The binder covers a mostly helical surface of a globin domain-containing protein from Rhodosorus marinus, where a hydrophobic patch is bordered by charged side chains and short loops. The binder has 69 residues and reaches this surface with two helices and the loop between them. Every structure and outcome here is computed, and no binding has been measured.

Target sequence: MTVASRWESYVPEFYVASPEMTAERVALVKSSWESIFAEGGKEALLQSFAESFYAKLFELAPMVRPLFKADIRSQARKLGFLLSTAVDILDKDVDGLVATLQALARRHHQYGARPEHYGAVGLALVWALQTALGERFDGEIRTSWVHLYSTIVSVMLPVTVSMIDEEQKVKIVNEPAVPVDT

Starting binder: MTAEELKEFYERFMDFTADAAEELAEANGGADSKKGRQILLIGAAMMDFADSFYEMKLDEIEEEEEEEQ

In silico complex, binder last:
């Protein structure tokens, strides 16, 4: 790990540096995502997916639970909308998606999300996909989702780390962050 | 406003925003058109803002309740 890429210290082990969402990987992510909801009520299946995701996230990172005060139904609606939008747009309007993810990262940081939470988010996403797809979540489908996750955090984490660094500069000027008597 | 009233508004707003964005985007070509993609991204931004606002206001209400003890 290089010191110049401090945000990369926060990614989980499965993270892929310089991720690539090829047309084939976009297609695999899209088709596998749609297949989760193919047999049954889409809203109920989306809620079940989100329940798996948040249960795992809170197991891995209990400290984030206070940041998710909305009920599970509303959280599932947001998660499903954001994932579906990313999947639908990624190969068509990368710049628009990047701008949206950067704004999301800034707002999450203002609300107390920490860069170390992104690893747990990634592990929870993989868990929820494994739960929903079962044995189908392997090989190129898993790889494609890993590249998607890696793309998203490579946009969001640098923003979050940059905001922390800027805040520490302001605190040093106005108020030292470290007490003298530690 | 009570925490329960805020929660009901938030839930209705999230449902409304997702439904409206999906319907409007589809009416304008969905993700295959520039306008459809813009509508979807606006919906995402509105839902994110509403979620952030809800969390902030709920904290304020809960702090006021704790201070009364």
């Amino acid at each position: 790990m290089t010191v110049a890429s401090r945000w990369e210290s926060y990614v989980p082990e499965f993270y892929v540096a310089s991720p690539e969402m090829t047309a084939e990987r976009v297609a695999l992510v899209k088709s596998s995502w749609e297949s989760i909801f193919a047999e049954g009520g889409k809203e109920a299946l989306l809620q079940s997916f989100a329940e798996s995701f948040y249960a795992k996230l809170f197991e891995l990172a209990p400290m984030v639970r206070p940041l998710f005060k909305a009920d599970i139904r509303s959280q599932a609606r947001k998660l499903g909308f954001l994932l579906s939008t990313a999947v639908d747009i990624l190969d068509k309007d990368v710049d628009g998606l990047v701008a949206t993810l950067q704004a999301l990262a800034r707002r999450h940081h203002q609300y107390g999300a920490r860069p170390e939470h992104y690893g747990a988010v990634g592990l929870a996403l993989v868990w929820a996909l494994q739960t929903a797809l079962g044995e189908r979540f392997d090989g190129e489908i898993r790889t494609s989702w890993v590249h998607l996750y890696s793309t998203i955090v490579s946009v969001m984490l640098p923003v979050t780390v940059s905001m922390i660094d800027e805040e520490q500069k302001v605190k040093i000027v106005n108020e030292p962050a470290v007490p003298v008597d530690t | 406003m009570t925490a329960e009233e805020l929660k009901e508004f938030y839930e209705r707003f999230m449902d409304f925003t997702a439904d409206a964005a999906e319907e409007l985007a589809e009416a304008n070509g969905g993700a295959d058109s520039k306008k459809g993609r813009q509508i979807l991204l606006i919906g995402a931004a509105m839902m994110d803002f509403a979620d952030s606002f809800y969390e902030m206001k709920l904290d304020e209400i809960e702090e006021e309740e704790e201070e009364e003890q």

Each design adds substitutions to the template, the best binder so far, and is compared with it. Substitutions are always in the binder. Of the residues named below, those numbered up to 62 are the binder's and those from 67 upward are the target's.

The first design is G43A+S52E, both in helix 2, where G43 grazes target F81 and S52 rests against target Y111. It ranks far worse, and no reliable bound structure emerges. Crowding at 43 or an unwelcome charge at 52 could be responsible.

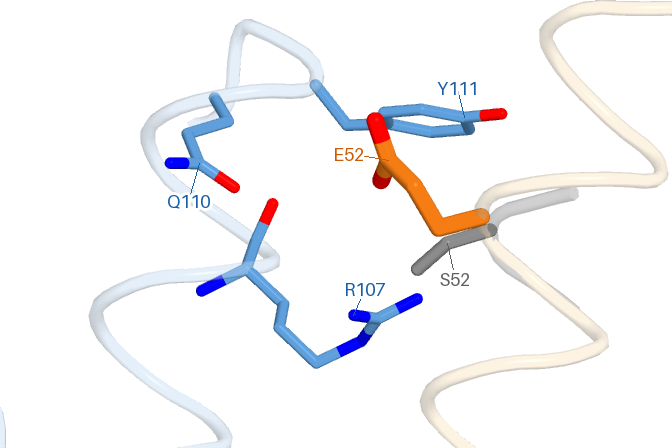
S52E overlaid on the template's pose near target R107, Q110 and Y111, with the old side chain gray, the new one orange and the target blue. Only one of the repeated predictions is pictured each time, with dashes for its possible hydrogen bonds; the text counts only contacts that most of the models share.

G43L+D51V enlarges the same glycine and replaces an aspartate that forms a salt bridge with target K78. The predicted effect is strongly negative, again with no dependable placement of the binder. Both designs that enlarge G43 fare badly, suggesting little room there, although valine also removes a charge partner for K78.

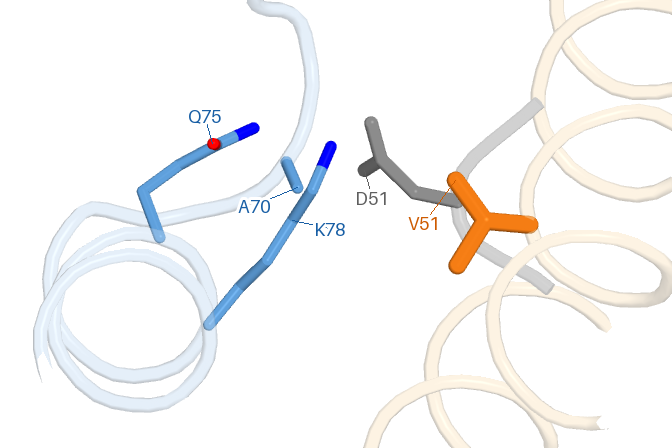
D51V overlaid on the template's pose, beside target A70, Q75 and K78.

In F49E+E55N, the outgoing F49 lies against target R107, while E55 touches target L67, K69 and Y111 and hydrogen-bonds to the K69 backbone. The design ranks better and becomes the template. E49 forms a salt bridge with R107, and N55 hydrogen-bonds to the backbones of both L67 and K69, though binder E62 loses its bridge to K69. An amide can donate as well as accept hydrogen bonds, which may suit this stretch of backbone, but either substitution could account for the gain.

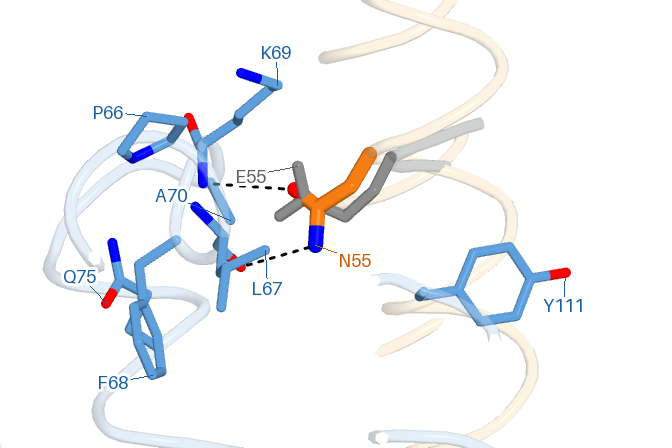
E55N beside target L67, F68, K69 and A70.

Y10R+S52L replaces a helix 1 tyrosine that sits against target A70 and S74, along with the serine at Y111. The modelled interaction gets much weaker. R10 keeps A70 and hydrogen-bonds to S74, and L52 reaches R107, H108 and Y111, but binder M14, M47 and N55 each lose a contact. An extra positive charge may be poorly suited to this already basic part of the target.

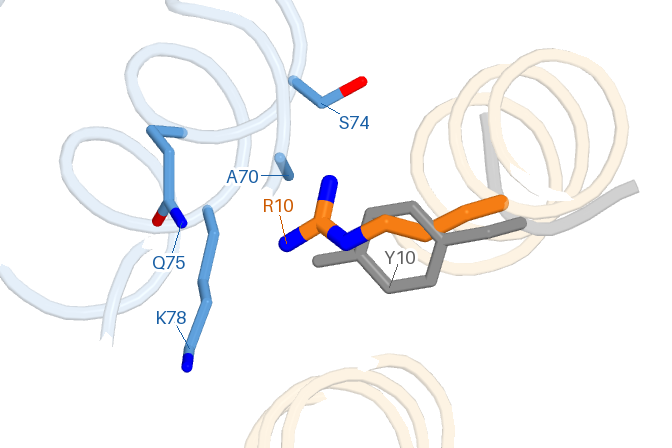
Y10R with target A70, S74, Q75 and K78.

M47E+N55L changes a methionine that touches target R77, K78 and F81, and the asparagine bonded to the target backbone. This design ranks far worse, and its binding mode is too uncertain to interpret. Plausibly, glutamate is a poor neighbour for the F81 ring, and the leucine side chain cannot make hydrogen bonds.

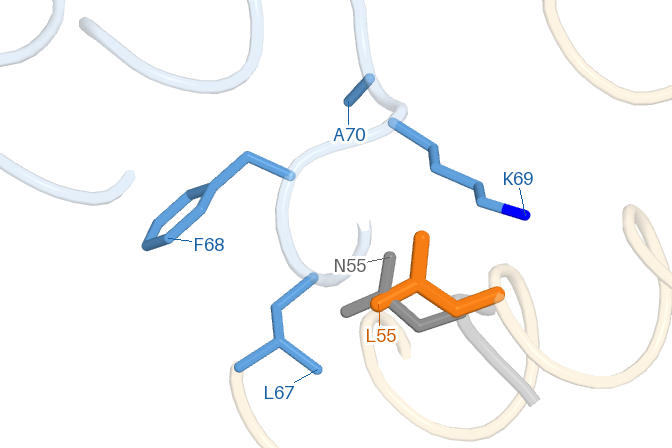
N55L near target L67, F68, K69 and A70.

E11W+A44I acts on both helices: E11 sits close to the like charge of target D71, and A44 touches only F81. The modelled interaction gets stronger, and both substitutions are carried forward. W11 lies across target R73, S74 and R77, while I44 reaches F81, L82, T85, T100 and L104. Target R73 also trades binder D15 for E8 as its salt-bridge partner. Relief of repulsion and fuller coverage of the hydrophobic patch are both likely contributors.

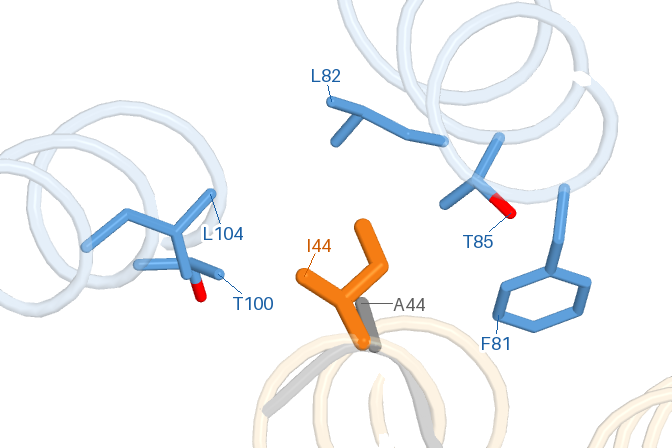
A44I among target F81, L82, T85, T100 and L104.

In M14W+S52L, M14 starts against target K78, and S52 by now only brushes Y111. The ranking is essentially unchanged, so the template stays. W14 adds A70 and S74 just as binder Y10 loses them, which looks like a simple exchange, and L52 settles against Y111. Leucine being tolerated here hints that Y10R was the more costly half of its earlier pairing.

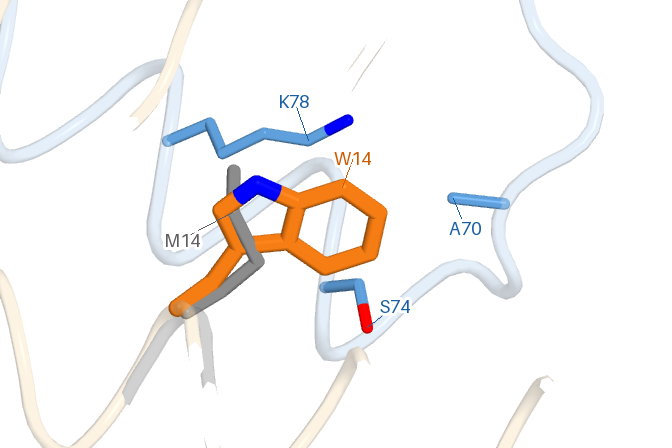
M14W with target A70, S74 and K78.

A31K+D32E alters the binder's loop, where A31 touches target D88 and D32 forms a salt bridge with target K92. The predicted effect is negative. K31 gains a bridge to D88, but E32 hardly reaches K92 and binder L40 loses I89. The new, probably exposed ion pair seems not to repay those losses.

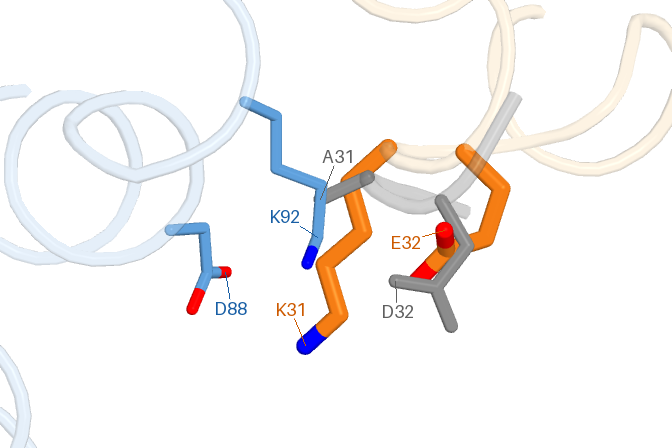
A31K and D32E opposite target D88 and K92.

I44L+D48A changes the isoleucine in the hydrophobic patch and an aspartate that bridges target K78 and R107, hydrogen-bonds to H108 and touches L104. It ranks worse. L44 keeps F81, L82 and T100 but misses T85 and L104, and A48 retains only a faint contact with L104. Both the poorer fit and the lost polar network could matter.

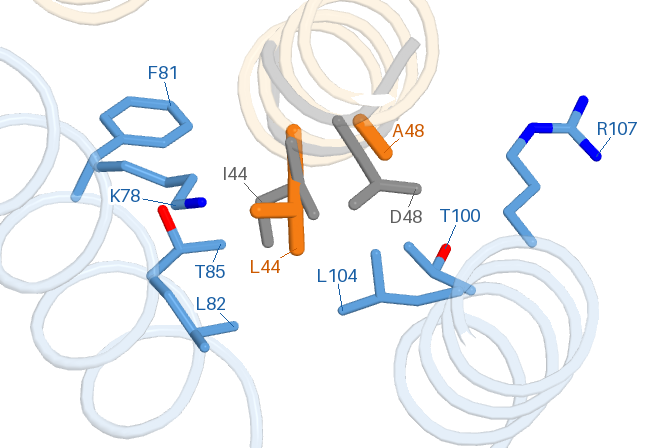
I44L and D48A with target K78, F81, L82, T85, T100, L104 and R107.

D51E+S52M lengthens two neighbours, the aspartate paired with target K78 and the serine at the edge of Y111. The predicted effect is positive, and this design becomes the template. E51 keeps the salt bridge, lies along K78 and adds a hydrogen bond to target Q75, while M52 makes fuller contact with Y111. Extra reach probably helps, though the two contributions cannot be separated.

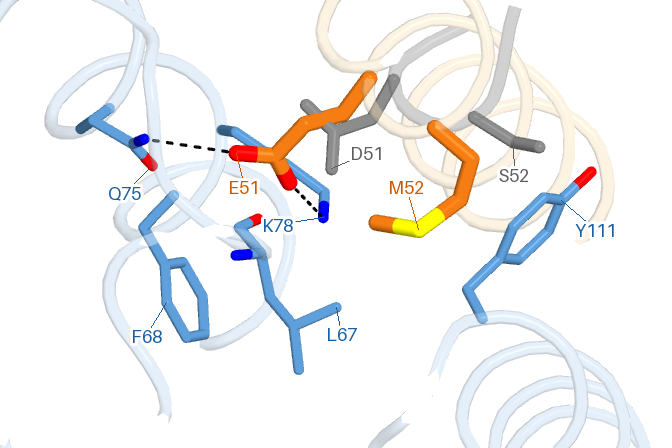
D51E and S52M near target Q75, K78 and Y111.

W11Q+N55Y replaces the tryptophan over target R73, S74 and R77, and the asparagine that now bonds to the L67 backbone and touches K69. The modelled interaction weakens. Y55 touches F68, K69, A70 and Y111 and hydrogen-bonds to Q75 and the K69 backbone, but Q11 only skims the target. Losing the broad indole surface may outweigh the tyrosine's new contacts, or the tyrosine may itself fit poorly.

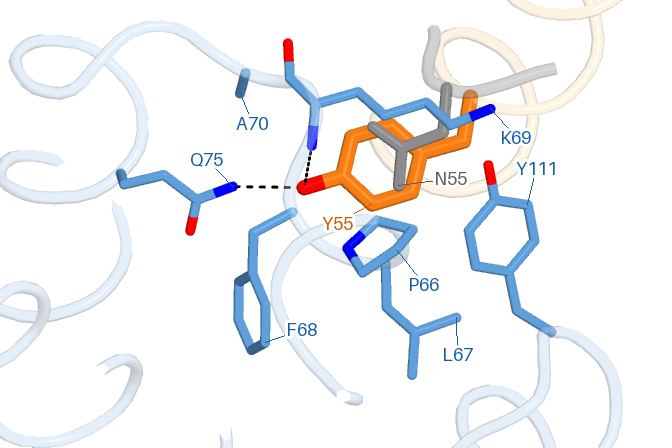
N55Y among target F68, K69, A70, Q75 and Y111.

With L40I+E51N, the binder gives up a leucine against target F81 and the glutamate that engages Q75 and K78. The design ranks worse. I40 contacts T85 and I89 instead, and N51 bonds to the L67 backbone, while binder I44 loses T85 and T100 and D48 loses its bridge to R107. The cost may come from removing a charge near K78, disturbing the central packing, or both.

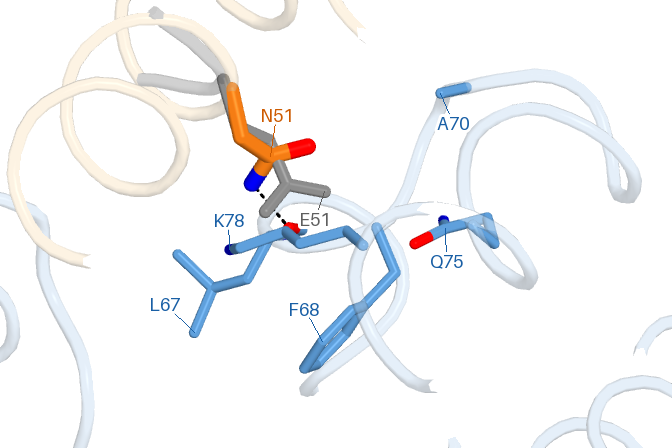
E51N with target L67, F68, Q75 and K78.

R37Y+E49I removes two charges from helix 2: R37 touches target I89 and K92 and pairs with D93, and E49 pairs with R107. Here the predicted effect is negative. Y37 keeps the same neighbours without the salt bridge, and I49 makes little contact with R107. The lost charge pairing is a plausible cause, but its share at each position is unknown.

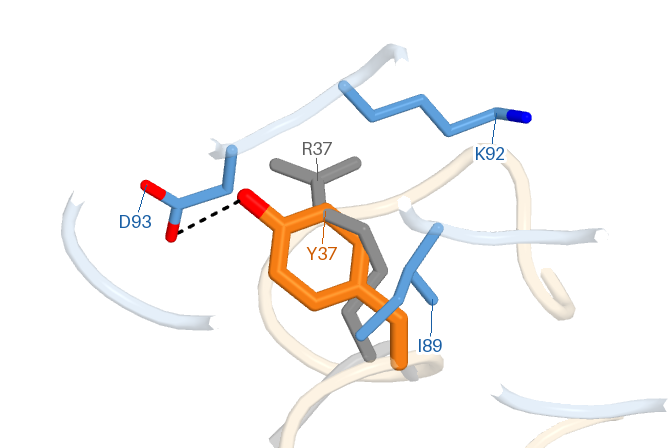
R37Y against target I89, K92 and D93.

M14W+E51W puts tryptophans in place of two residues that contact target K78. The modelled interaction becomes far weaker. W14 again takes over A70 and S74 from binder Y10, and W51 lies against F68 and K78 with no salt bridge or bond to Q75. Since M14W was tolerated in another pairing, suspicion falls on E51W or on the combined bulk.

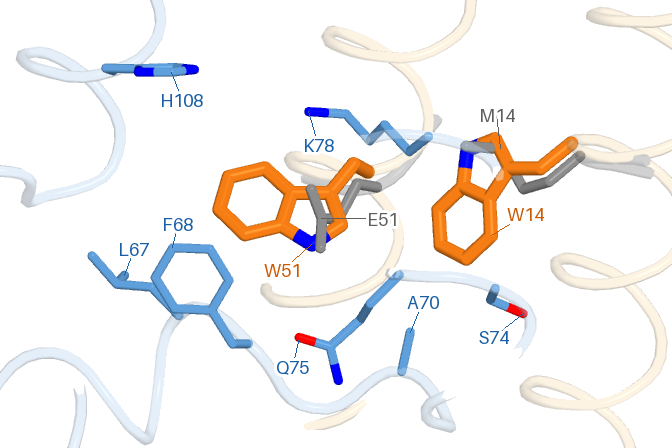
E51W and M14W near target F68, A70, S74 and K78.

A21V+A45N enlarges two alanines, A21 against target F81 and A45 just within reach of R107. The predicted effect is neutral, and the template is kept. V21 still touches F81 and N45 hydrogen-bonds to R107. That arginine already has acidic partners, so another bond may add little.

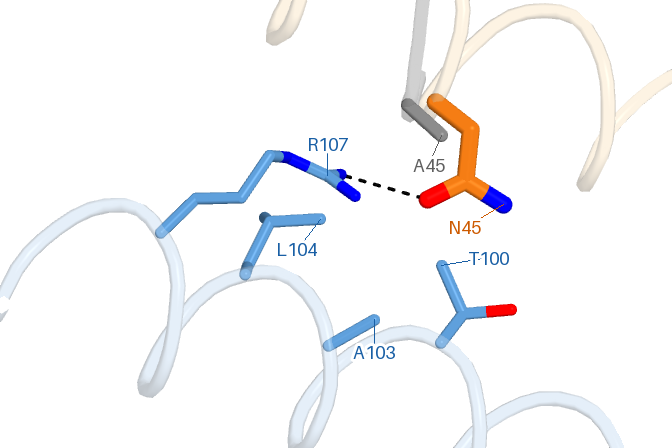
A45N with target T100, A103, L104 and R107.

E22W+N55E replaces a helix 1 glutamate that bridges target R77 and touches F81, and returns the asparagine at the L67 backbone to glutamate. It ranks worse. W22 contacts F81 and S84 but cannot form the bridge, and E55 bonds to the backbone of K69 rather than L67. The result fits a preference for asparagine at 55, without isolating it.

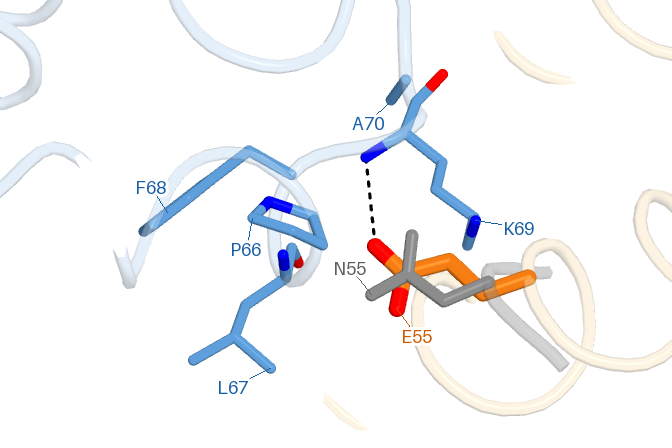
N55E beside target L67, F68, K69 and A70.

In D15S+A45F, D15 starts in a salt bridge with target R77, and A45 is marginally in touch with R107. The modelled interaction stays about as strong, and neither substitution is kept. F45 rests on A103 and R107, while S15 nearly loses R77 and binder W11 loses it too. Gains and losses may cancel, or both may be minor.

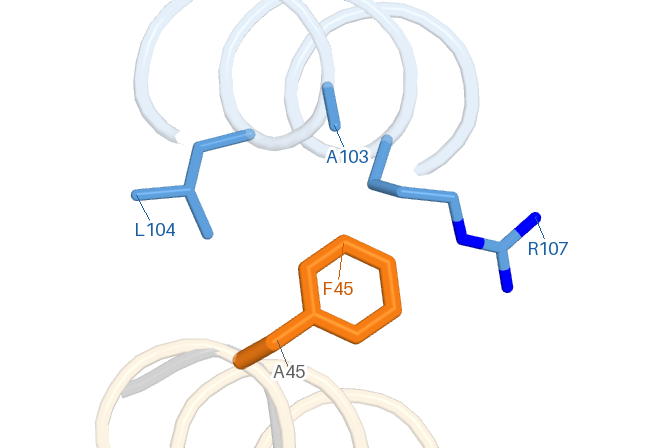
A45F against target A103, L104 and R107.

E22R+E49R reverses the charges paired with target R77 and R107. The design ranks about level with the template, which stays. R22 finds a new partner in target D88, whereas R49 lies against R107 despite their like charges. The contacts do not explain why this is tolerated, but it suggests that neither original bridge is essential.

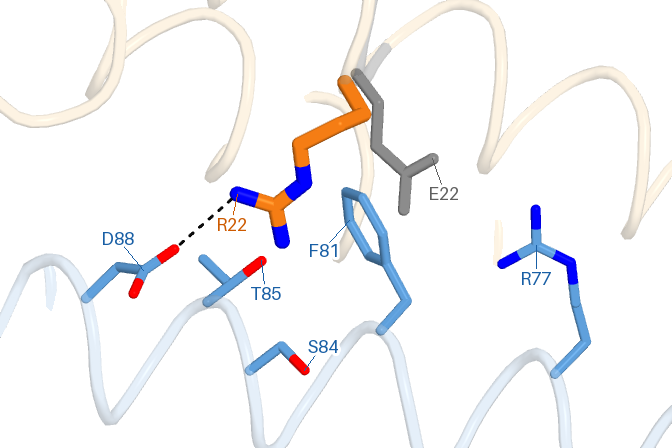
E22R with target R77, F81, S84, T85 and D88.

The best design overall carries E11W+A44I+F49E+D51E+S52M+E55N. It ranks far better than the starting binder, and its interface is predicted with confidence.

Final binder: MTAEELKEFYWRFMDFTADAAEELAEANGGADSKKGRQILLIGIAMMDEAEMFYNMKLDEIEEEEEEEQ

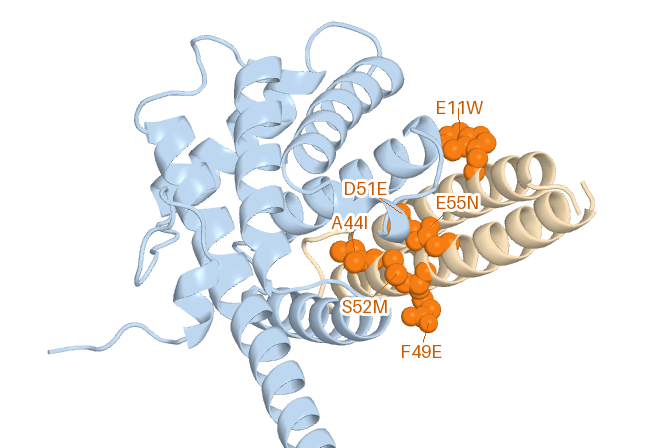
The whole final complex, with the target pale blue, the binder pale orange and the side chains that differ from the start as orange spheres.

The predictions favor a hydrophobic centre with isoleucine at binder position 44, supported by L40, L41 and M47, covering the target patch around F81, I89 and L104. They also favor tryptophan at 11 over target R73, S74 and R77, tyrosine at 10, and methionine at 52 against target Y111. Among the polar positions, they prefer acids at binder 48 and 51 for target K78 and R107, asparagine at 55 for the backbone near L67, and D32 and R37 opposite target K92 and D93. Binder positions 14, 15, 21, 22, 45 and 49 appear more forgiving.

Because substitutions come in pairs, these preferences remain inferences. The lowest-ranked designs argue against enlarging binder G43, placing arginine at 10 or glutamate at 47 or 52, and putting a hydrophobic side chain at 51 or leucine at 55.